# Fitting a minibinder to a Faecalibaculum EIIA domain

This site poses a problem of mixed chemistry: a binder must cover exposed methionines and phenylalanines while accommodating nearby histidines and acidic side chains. The target is a PTS EIIA type-1 domain-containing protein from Faecalibaculum, and the 63-residue minibinder meets it mainly through helices 2 and 3.

Target sequence: MSWFRKKKKETGEVRAVVGGTYVEQEKLPDPVFSQGMMGPAFGIDPTSGNVTAPFDGTVSMMFPTGHALGLTRSDGLELLVHIGVDTVNLNGEGFQAQVKEGQPVKQGDLLVKFDPALVRSRNLSPVVICAFTSELRSCSSCVHGEQVRAGGVLFEASATE

Starting binder: MEELIKEFESLSKEDKEEVIREAEKFKEVLKGGYGEDEEDPEYAFLMFVLLRRLVKRAKRRAQ

The predicted pose of the binder on its target:
Amino acid sequence: MSWFRKKKKETGEVRAVVGGTYVEQEKLPDPVFSQGMMGPAFGIDPTSGNVTAPFDGTVSMMFPTGHALGLTRSDGLELLVHIGVDTVNLNGEGFQAQVKEGQPVKQGDLLVKFDPALVRSRNLSPVVICAFTSELRSCSSCVHGEQVRAGGVLFEASATE
Amino acid sequence: MEELIKEFESLSKEDKEEVIREAEKFKEVLKGGYGEDEEDPEYAFLMFVLLRRLVKRAKRRAQ
């Protein structure tokens, strides 16, 4: 049915990994990310625990507890997805990795299932932090308002070649 | 880790010093909060990501 299909998603799109409330970099509750040390960053205070791929790419890094992973897009754009703050201290409790390091993914594929209510019950923030850890050639925001939906376009970004 | 170390060693003296300065800044940011223990798995992971970013940026600028 390809002759009836509209052109699919733009290759430069970076989509929301979860639905929820958008958090500006400066308001992130982790100073390493809020100060931009890991690159330009943002967060989503999630309404659910289904963390999905923001673009087609490869899982380039996966932390054993499942709370953090790195993704690399074919143009070299790298995105660190860090689920919650200090959530490494849960030792994987409440986190279920759905992918393995080295695995190819398509936008919308489930990466990690986690339990935001469990995270909050341990007095930790469940905010999902994303940081552009590669150099960016360009990046423009498509964010409108505070609420974002899972899979909604947040940025148009391209990597430096 | 071996690839990162090799890439770091290939940098100019000036670029190596910049990477070290940024890593020291990262440590200072953590002193007032978490992760003062360098054996903390979170510290090690984030430091690795930071160093990789800094080294790659430095190599790109050298081209």

All structures and changes in binding described here are computed, and none has been checked by experiment. Every mutation is in the binder, and each mutant is made from and compared with the baseline, the best design so far.

## Helix 3, the acidic edge and the methionine loop

Q: Binder R57 lies against target E135 and forms a salt bridge with it. Does the R57H mutant hold on as well as before?

A: Yes, about as well in the prediction, so the baseline stays. H57 hydrogen-bonds to E135 and binder R60 picks up a salt bridge there, which may compensate.

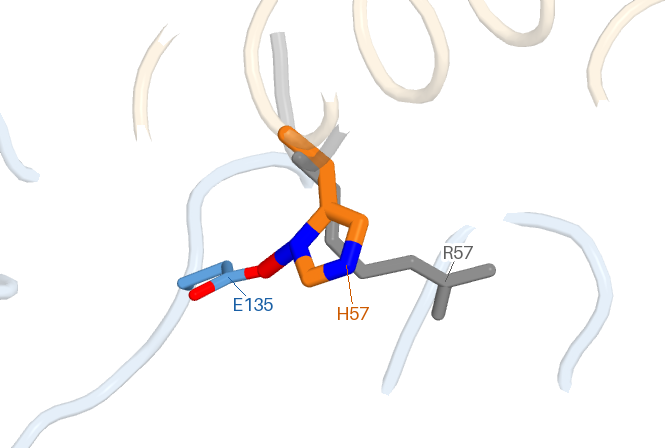
R57H beside target E135, with the old side chain in gray, the new one in orange and the target in blue. Here and below, any dashes link polar atoms that lie close in one sampled model; only those that persist from model to model count as bonds in the text.

Q: Binder L50 rests on target M38. Should I prioritize L50F?

A: Yes, predicted binding rises, and L50F enters the baseline. F50 reaches both M37 and M38 of the target, and its broad ring probably covers these flexible, nonpolar side chains better. Contacts elsewhere rearrange too.

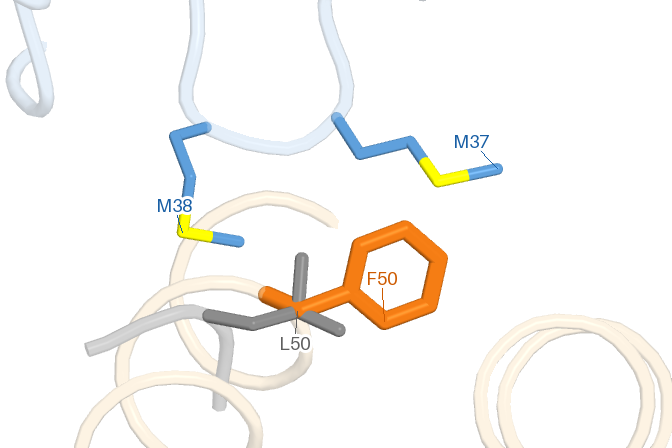
L50F with target M37 and M38.

## Around the histidine pair and E78

Q: Binder F45 sits against target M61, F63 and L80. Is F45E a favourable change?

A: No, it is predicted to be highly unfavourable. E45 hydrogen-bonds to target H67 and H82 but leaves M61 and L80. The pose shifts, bringing binder E42 near the target's acidic D30 and D86. Lost nonpolar packing and charge repulsion probably both contribute.

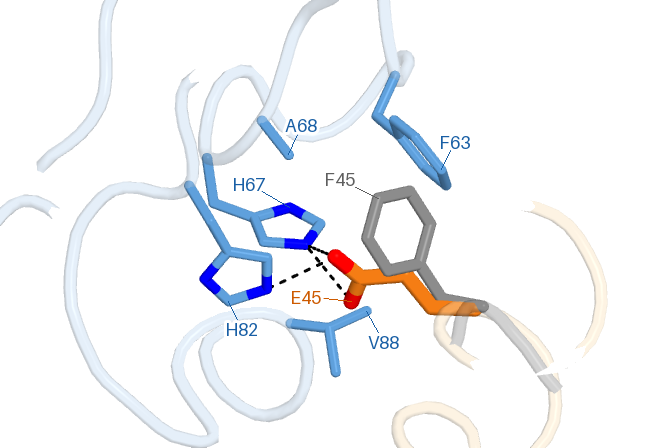
F45E with target F63, H67, A68, H82 and V88, the old binder overlaid on the new pose.

Q: Binder E42 hydrogen-bonds to target H67 and H82 and touches F63. Which word fits the binding of E42Q, stronger or weaker?

A: Weaker, by a wide predicted margin. Q42 still bonds to both histidines and touches target V88 in place of F63. A neutral amide may partner histidine less well than a carboxylate, but the contacts do not settle the cause.

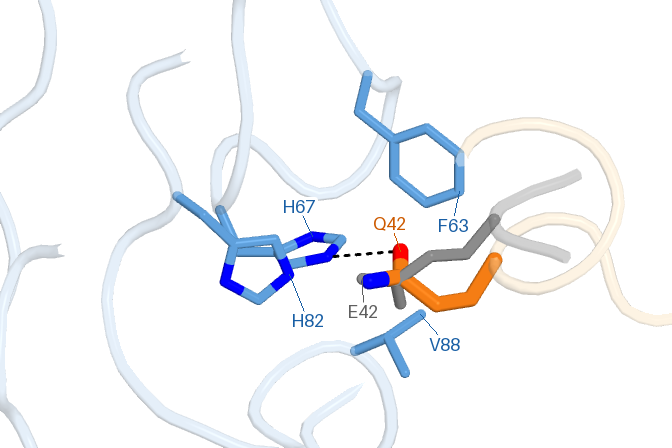
E42Q with target F63, H67, H82 and V88.

Q: Binder R52 forms a salt bridge with target E78. Is R52W a stronger or weaker binder than the baseline?

A: It is predicted to be far weaker. W52 finds no lasting partner on the target, and the pose moves. A bulky, uncharged ring seems a poor substitute for arginine beside this carboxylate.

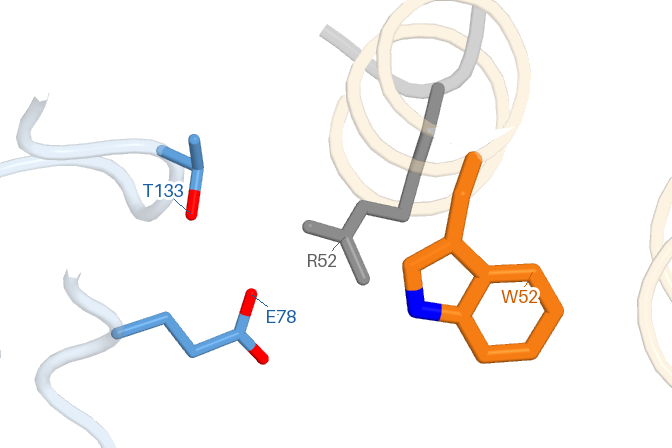
R52W with target E78 and T133.

Q: How does E42F, which replaces the binder glutamate bonded to target H67 and H82, affect the bound state?

A: Its modelled stability is about the same, and E42 stays. F42 makes no hydrogen bonds but lies against target F63, H67, A68 and H82. Charge is therefore not essential here: aromatic packing may repay the lost bonds in a way glutamine cannot.

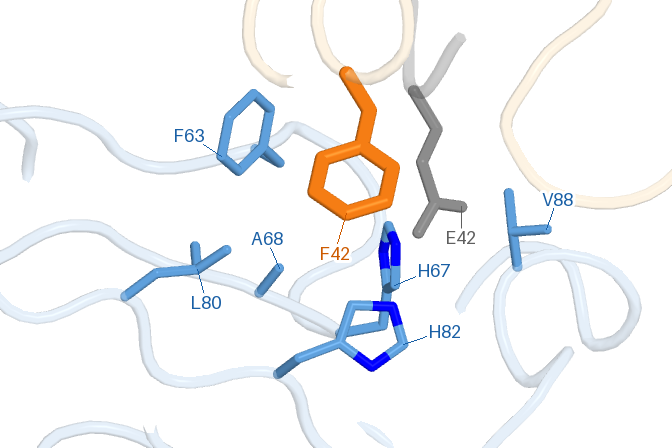
E42F with target F63, H67, A68, L80, H82 and V88.

## The nonpolar core of the interface

Q: Binder F50 covers target M37 and M38. Does the F50Y mutant hold on as well?

A: Yes, the prediction is about level, and F50 is kept. Y50 covers the same methionines, suggesting that the ring does the work and the hydroxyl adds little.

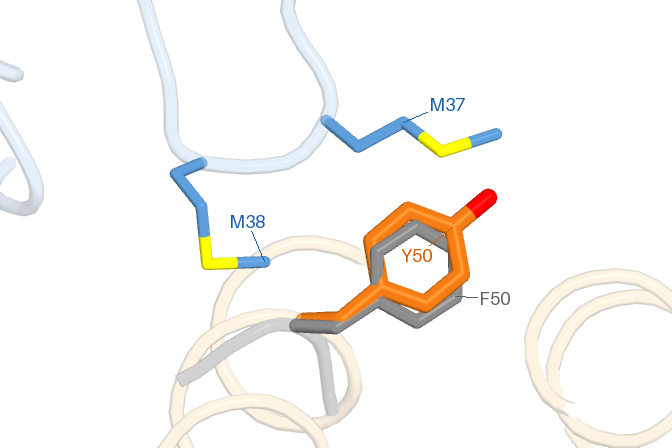
F50Y with target M37 and M38.

Q: Binder L46, in helix 3, contacts target M38. Should I prioritize L46Y?

A: No, predicted binding falls sharply. Y46 keeps M38, adds target V32 and F33, and hydrogen-bonds to D30 and H82. Meanwhile, binder Y34 loses D30 and binder V29 loses target P31. The larger side chain may crowd its neighbours or bury its hydroxyl at a cost.

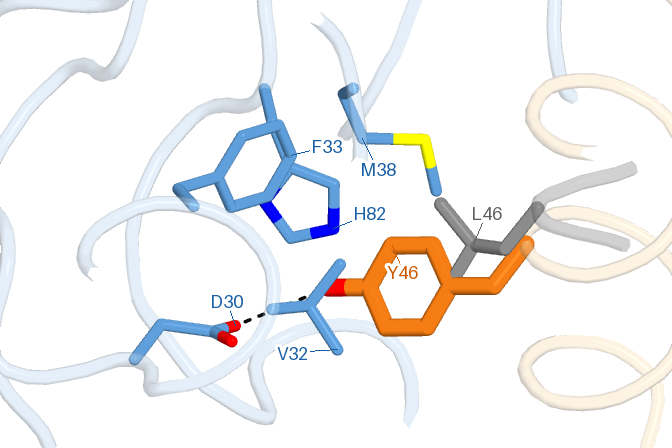
L46Y with target D30, V32, F33, M38 and H82.

Q: Would F45L be favourable, given that the binder's phenylalanine touches target M61, F63 and L80?

A: No, it is computed to be unfavourable. L45 retains M61 and F63 but no longer reaches L80. Leucine is suitably nonpolar, yet probably fills this patch less completely.

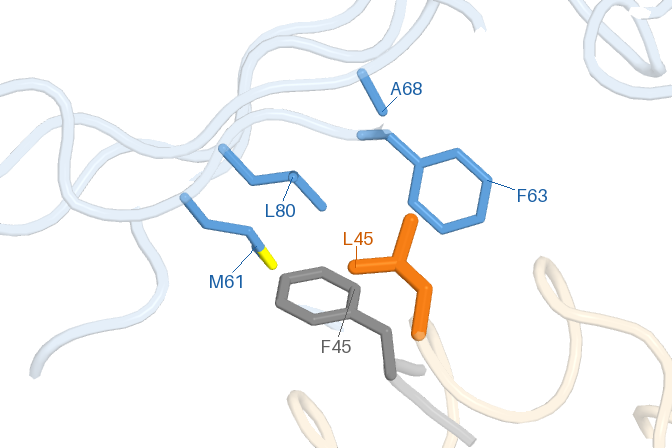
F45L with target M61, F63, A68 and L80.

Q: On helix 2, binder F26 nestles against target V32, M37 and M38. Is binding stronger or weaker with F26V?

A: Much weaker, the prediction says. V26 touches only M37. Binder L30 moves onto V32, but apparently cannot replace a ring that spanned all three residues.

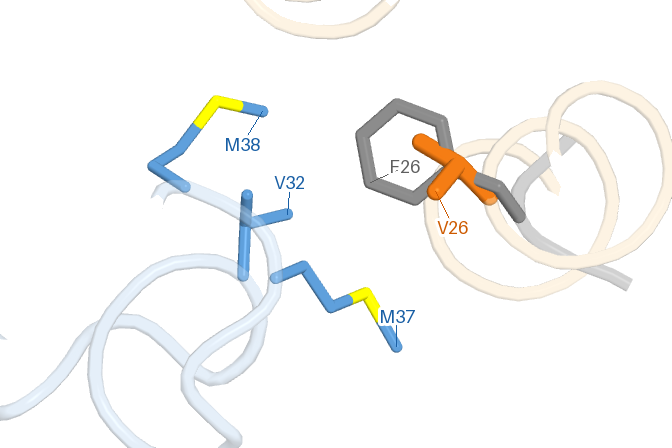
F26V with target V32, M37 and M38.

Q: F50A replaces the binder ring lying over target M37 and M38. Is this mutant stronger or weaker than the baseline?

A: Weaker, as modelled. A50 only grazes the methionines, and nothing else changes in the contacts. This supports the idea that position 50 contributes by covering them.

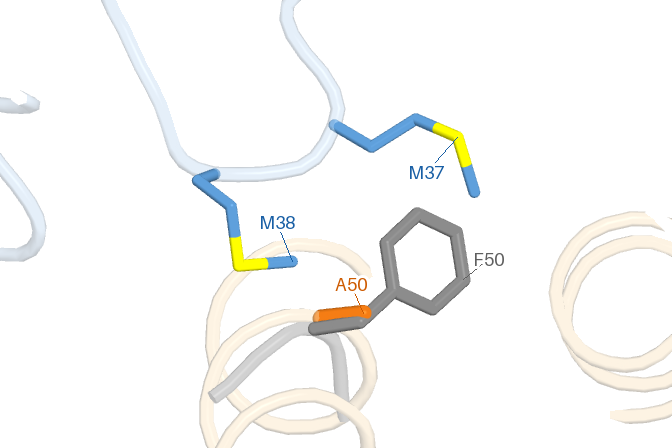
F50A with target M37 and M38.

Q: What does F45W do to the bound state, changing the binder ring that meets target M61, F63 and L80?

A: The bound state is predicted to be destabilised. W45 keeps those partners and adds target A68 and L69, so lost coverage is not the explanation. With glutamate and leucine also faring worse, the patch seems to suit phenylalanine's particular size and shape.

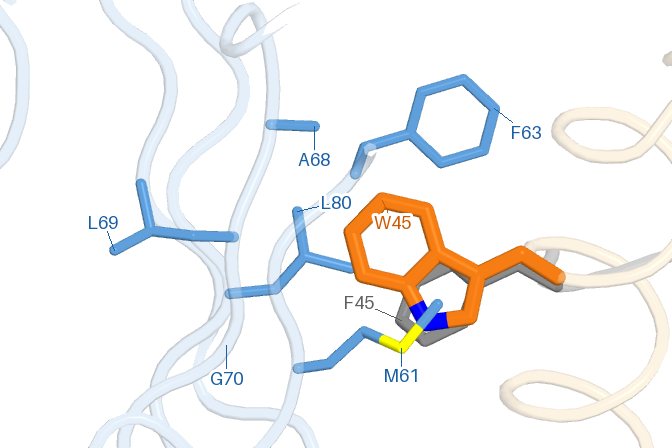
F45W with target M61, F63, A68, L69, G70 and L80.

## The arginines of helix 3

Q: Binder R60, near the chain's end, forms a salt bridge with target E135. Does R60E hold on as well as the baseline?

A: Yes, about equally in the prediction, and R60 stays. E60 puts a negative charge near E135 without evident penalty, perhaps because this edge is exposed to water and other binder arginines lie nearby.

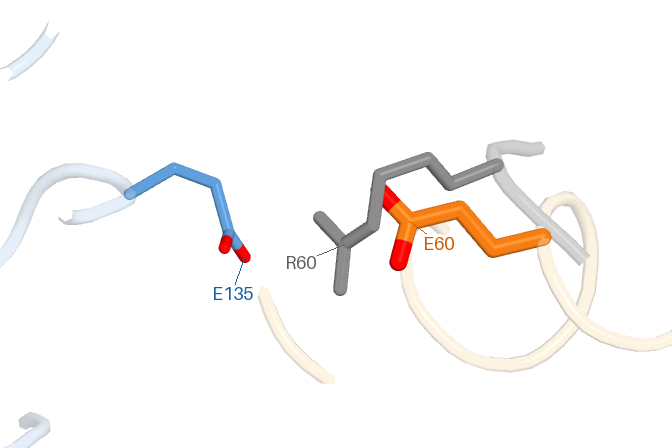
R60E with target E135.

Q: Should I prioritize R52K, which changes a binder arginine paired with target E78?

A: No, expected binding drops steeply. K52 still bridges to E78, so the contacts do not explain the loss. Since tryptophan also fares badly, arginine's reach and its flat group of hydrogen-bond donors may matter beyond charge alone.

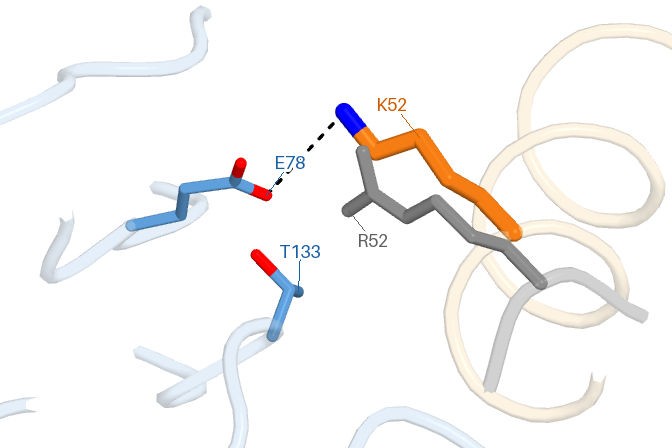
R52K with target E78 and T133.

## Helix 2 and the surface around V32

Q: Binder F26 spans target V32, M37 and M38. Is F26W a favourable change?

A: No, the prediction is unfavourable, though less so than for valine. W26 keeps M37 and gains target Q35 but leaves V32 and M38. The larger ring probably cannot settle where phenylalanine does.

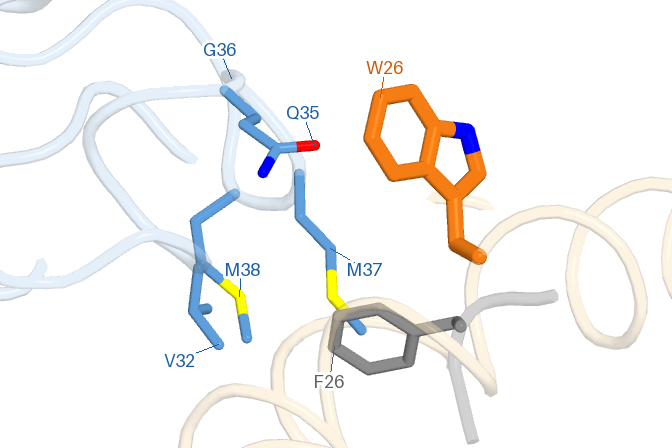
F26W with target V32, Q35, G36, M37 and M38.

Q: Binder L30 only brushes target V32. Which describes binding with L30S, stronger or weaker?

A: Stronger, by prediction, and L30S joins L50F in the baseline. S30 also hardly meets V32, so its own contacts give no explanation. Elsewhere, binder V29 gains target Q35 and binder F45 gains target A68, while some other contacts disappear. The smaller residue may let the helices settle differently.

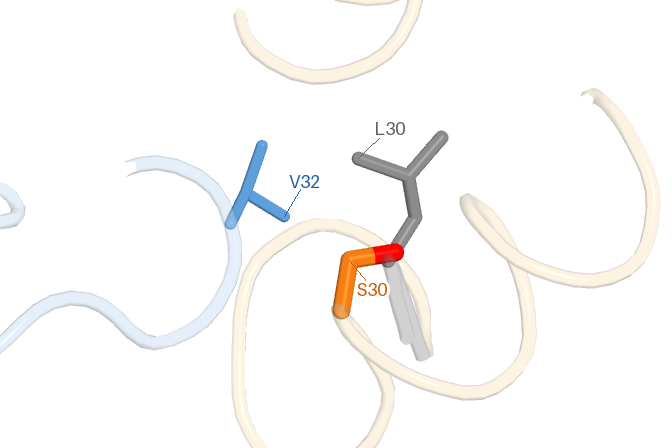
L30S with target V32.

Q: In this baseline, binder F26 contacts target V32 and M37. Is F26A stronger or weaker?

A: Far weaker, as computed. A26 retains only M37, while binder L46 loses target F33 and binder R53 loses its bridge to target E135. As with valine, a small side chain seems unable to support this part of the interface.

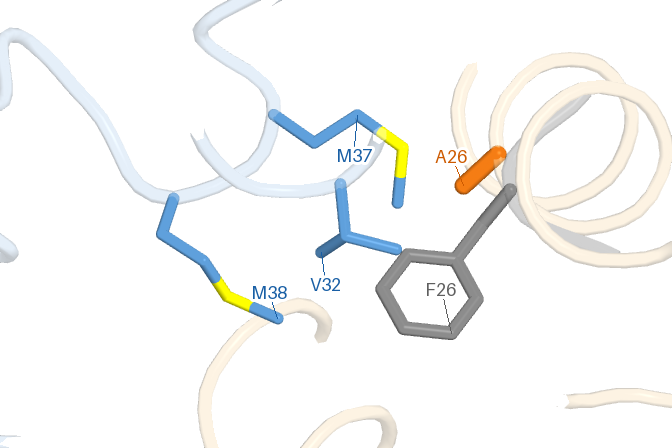
F26A with target V32, M37 and M38.

## What this target wants

The best design carries L50F and L30S. It is predicted to bind far better than the start, with a confidently modelled interface.

Final binder: MEELIKEFESLSKEDKEEVIREAEKFKEVSKGGYGEDEEDPEYAFLMFVFLRRLVKRAKRRAQ

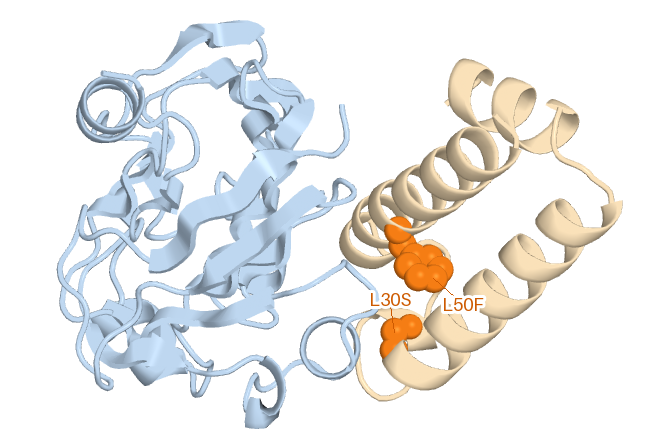
The final complex, with the target in pale blue, the binder in pale orange and the side chains that differ from the start as orange spheres.

The predictions favor a closely fitted nonpolar core. Binder position 26 wants phenylalanine against target V32 and M37, and position 45 wants phenylalanine against target M61, F63, A68 and L80. Position 50 takes phenylalanine or tyrosine over the target's M37 and M38. Leucine is preferred to tyrosine at 46, and serine to leucine at 30.

Around that core, the predictions favor arginine at binder position 52, facing target E78, and either glutamate or phenylalanine at 42, facing target H67 and H82. Positions 57 and 60, near target E135, each tolerate the substitution tried.

They argue against shrinking the core rings, enlarging those at 26 or 45, or placing an acid at 45. Even the mild-looking E42Q and R52K are costly in the models, and extra contacts alone do not promise better predicted binding.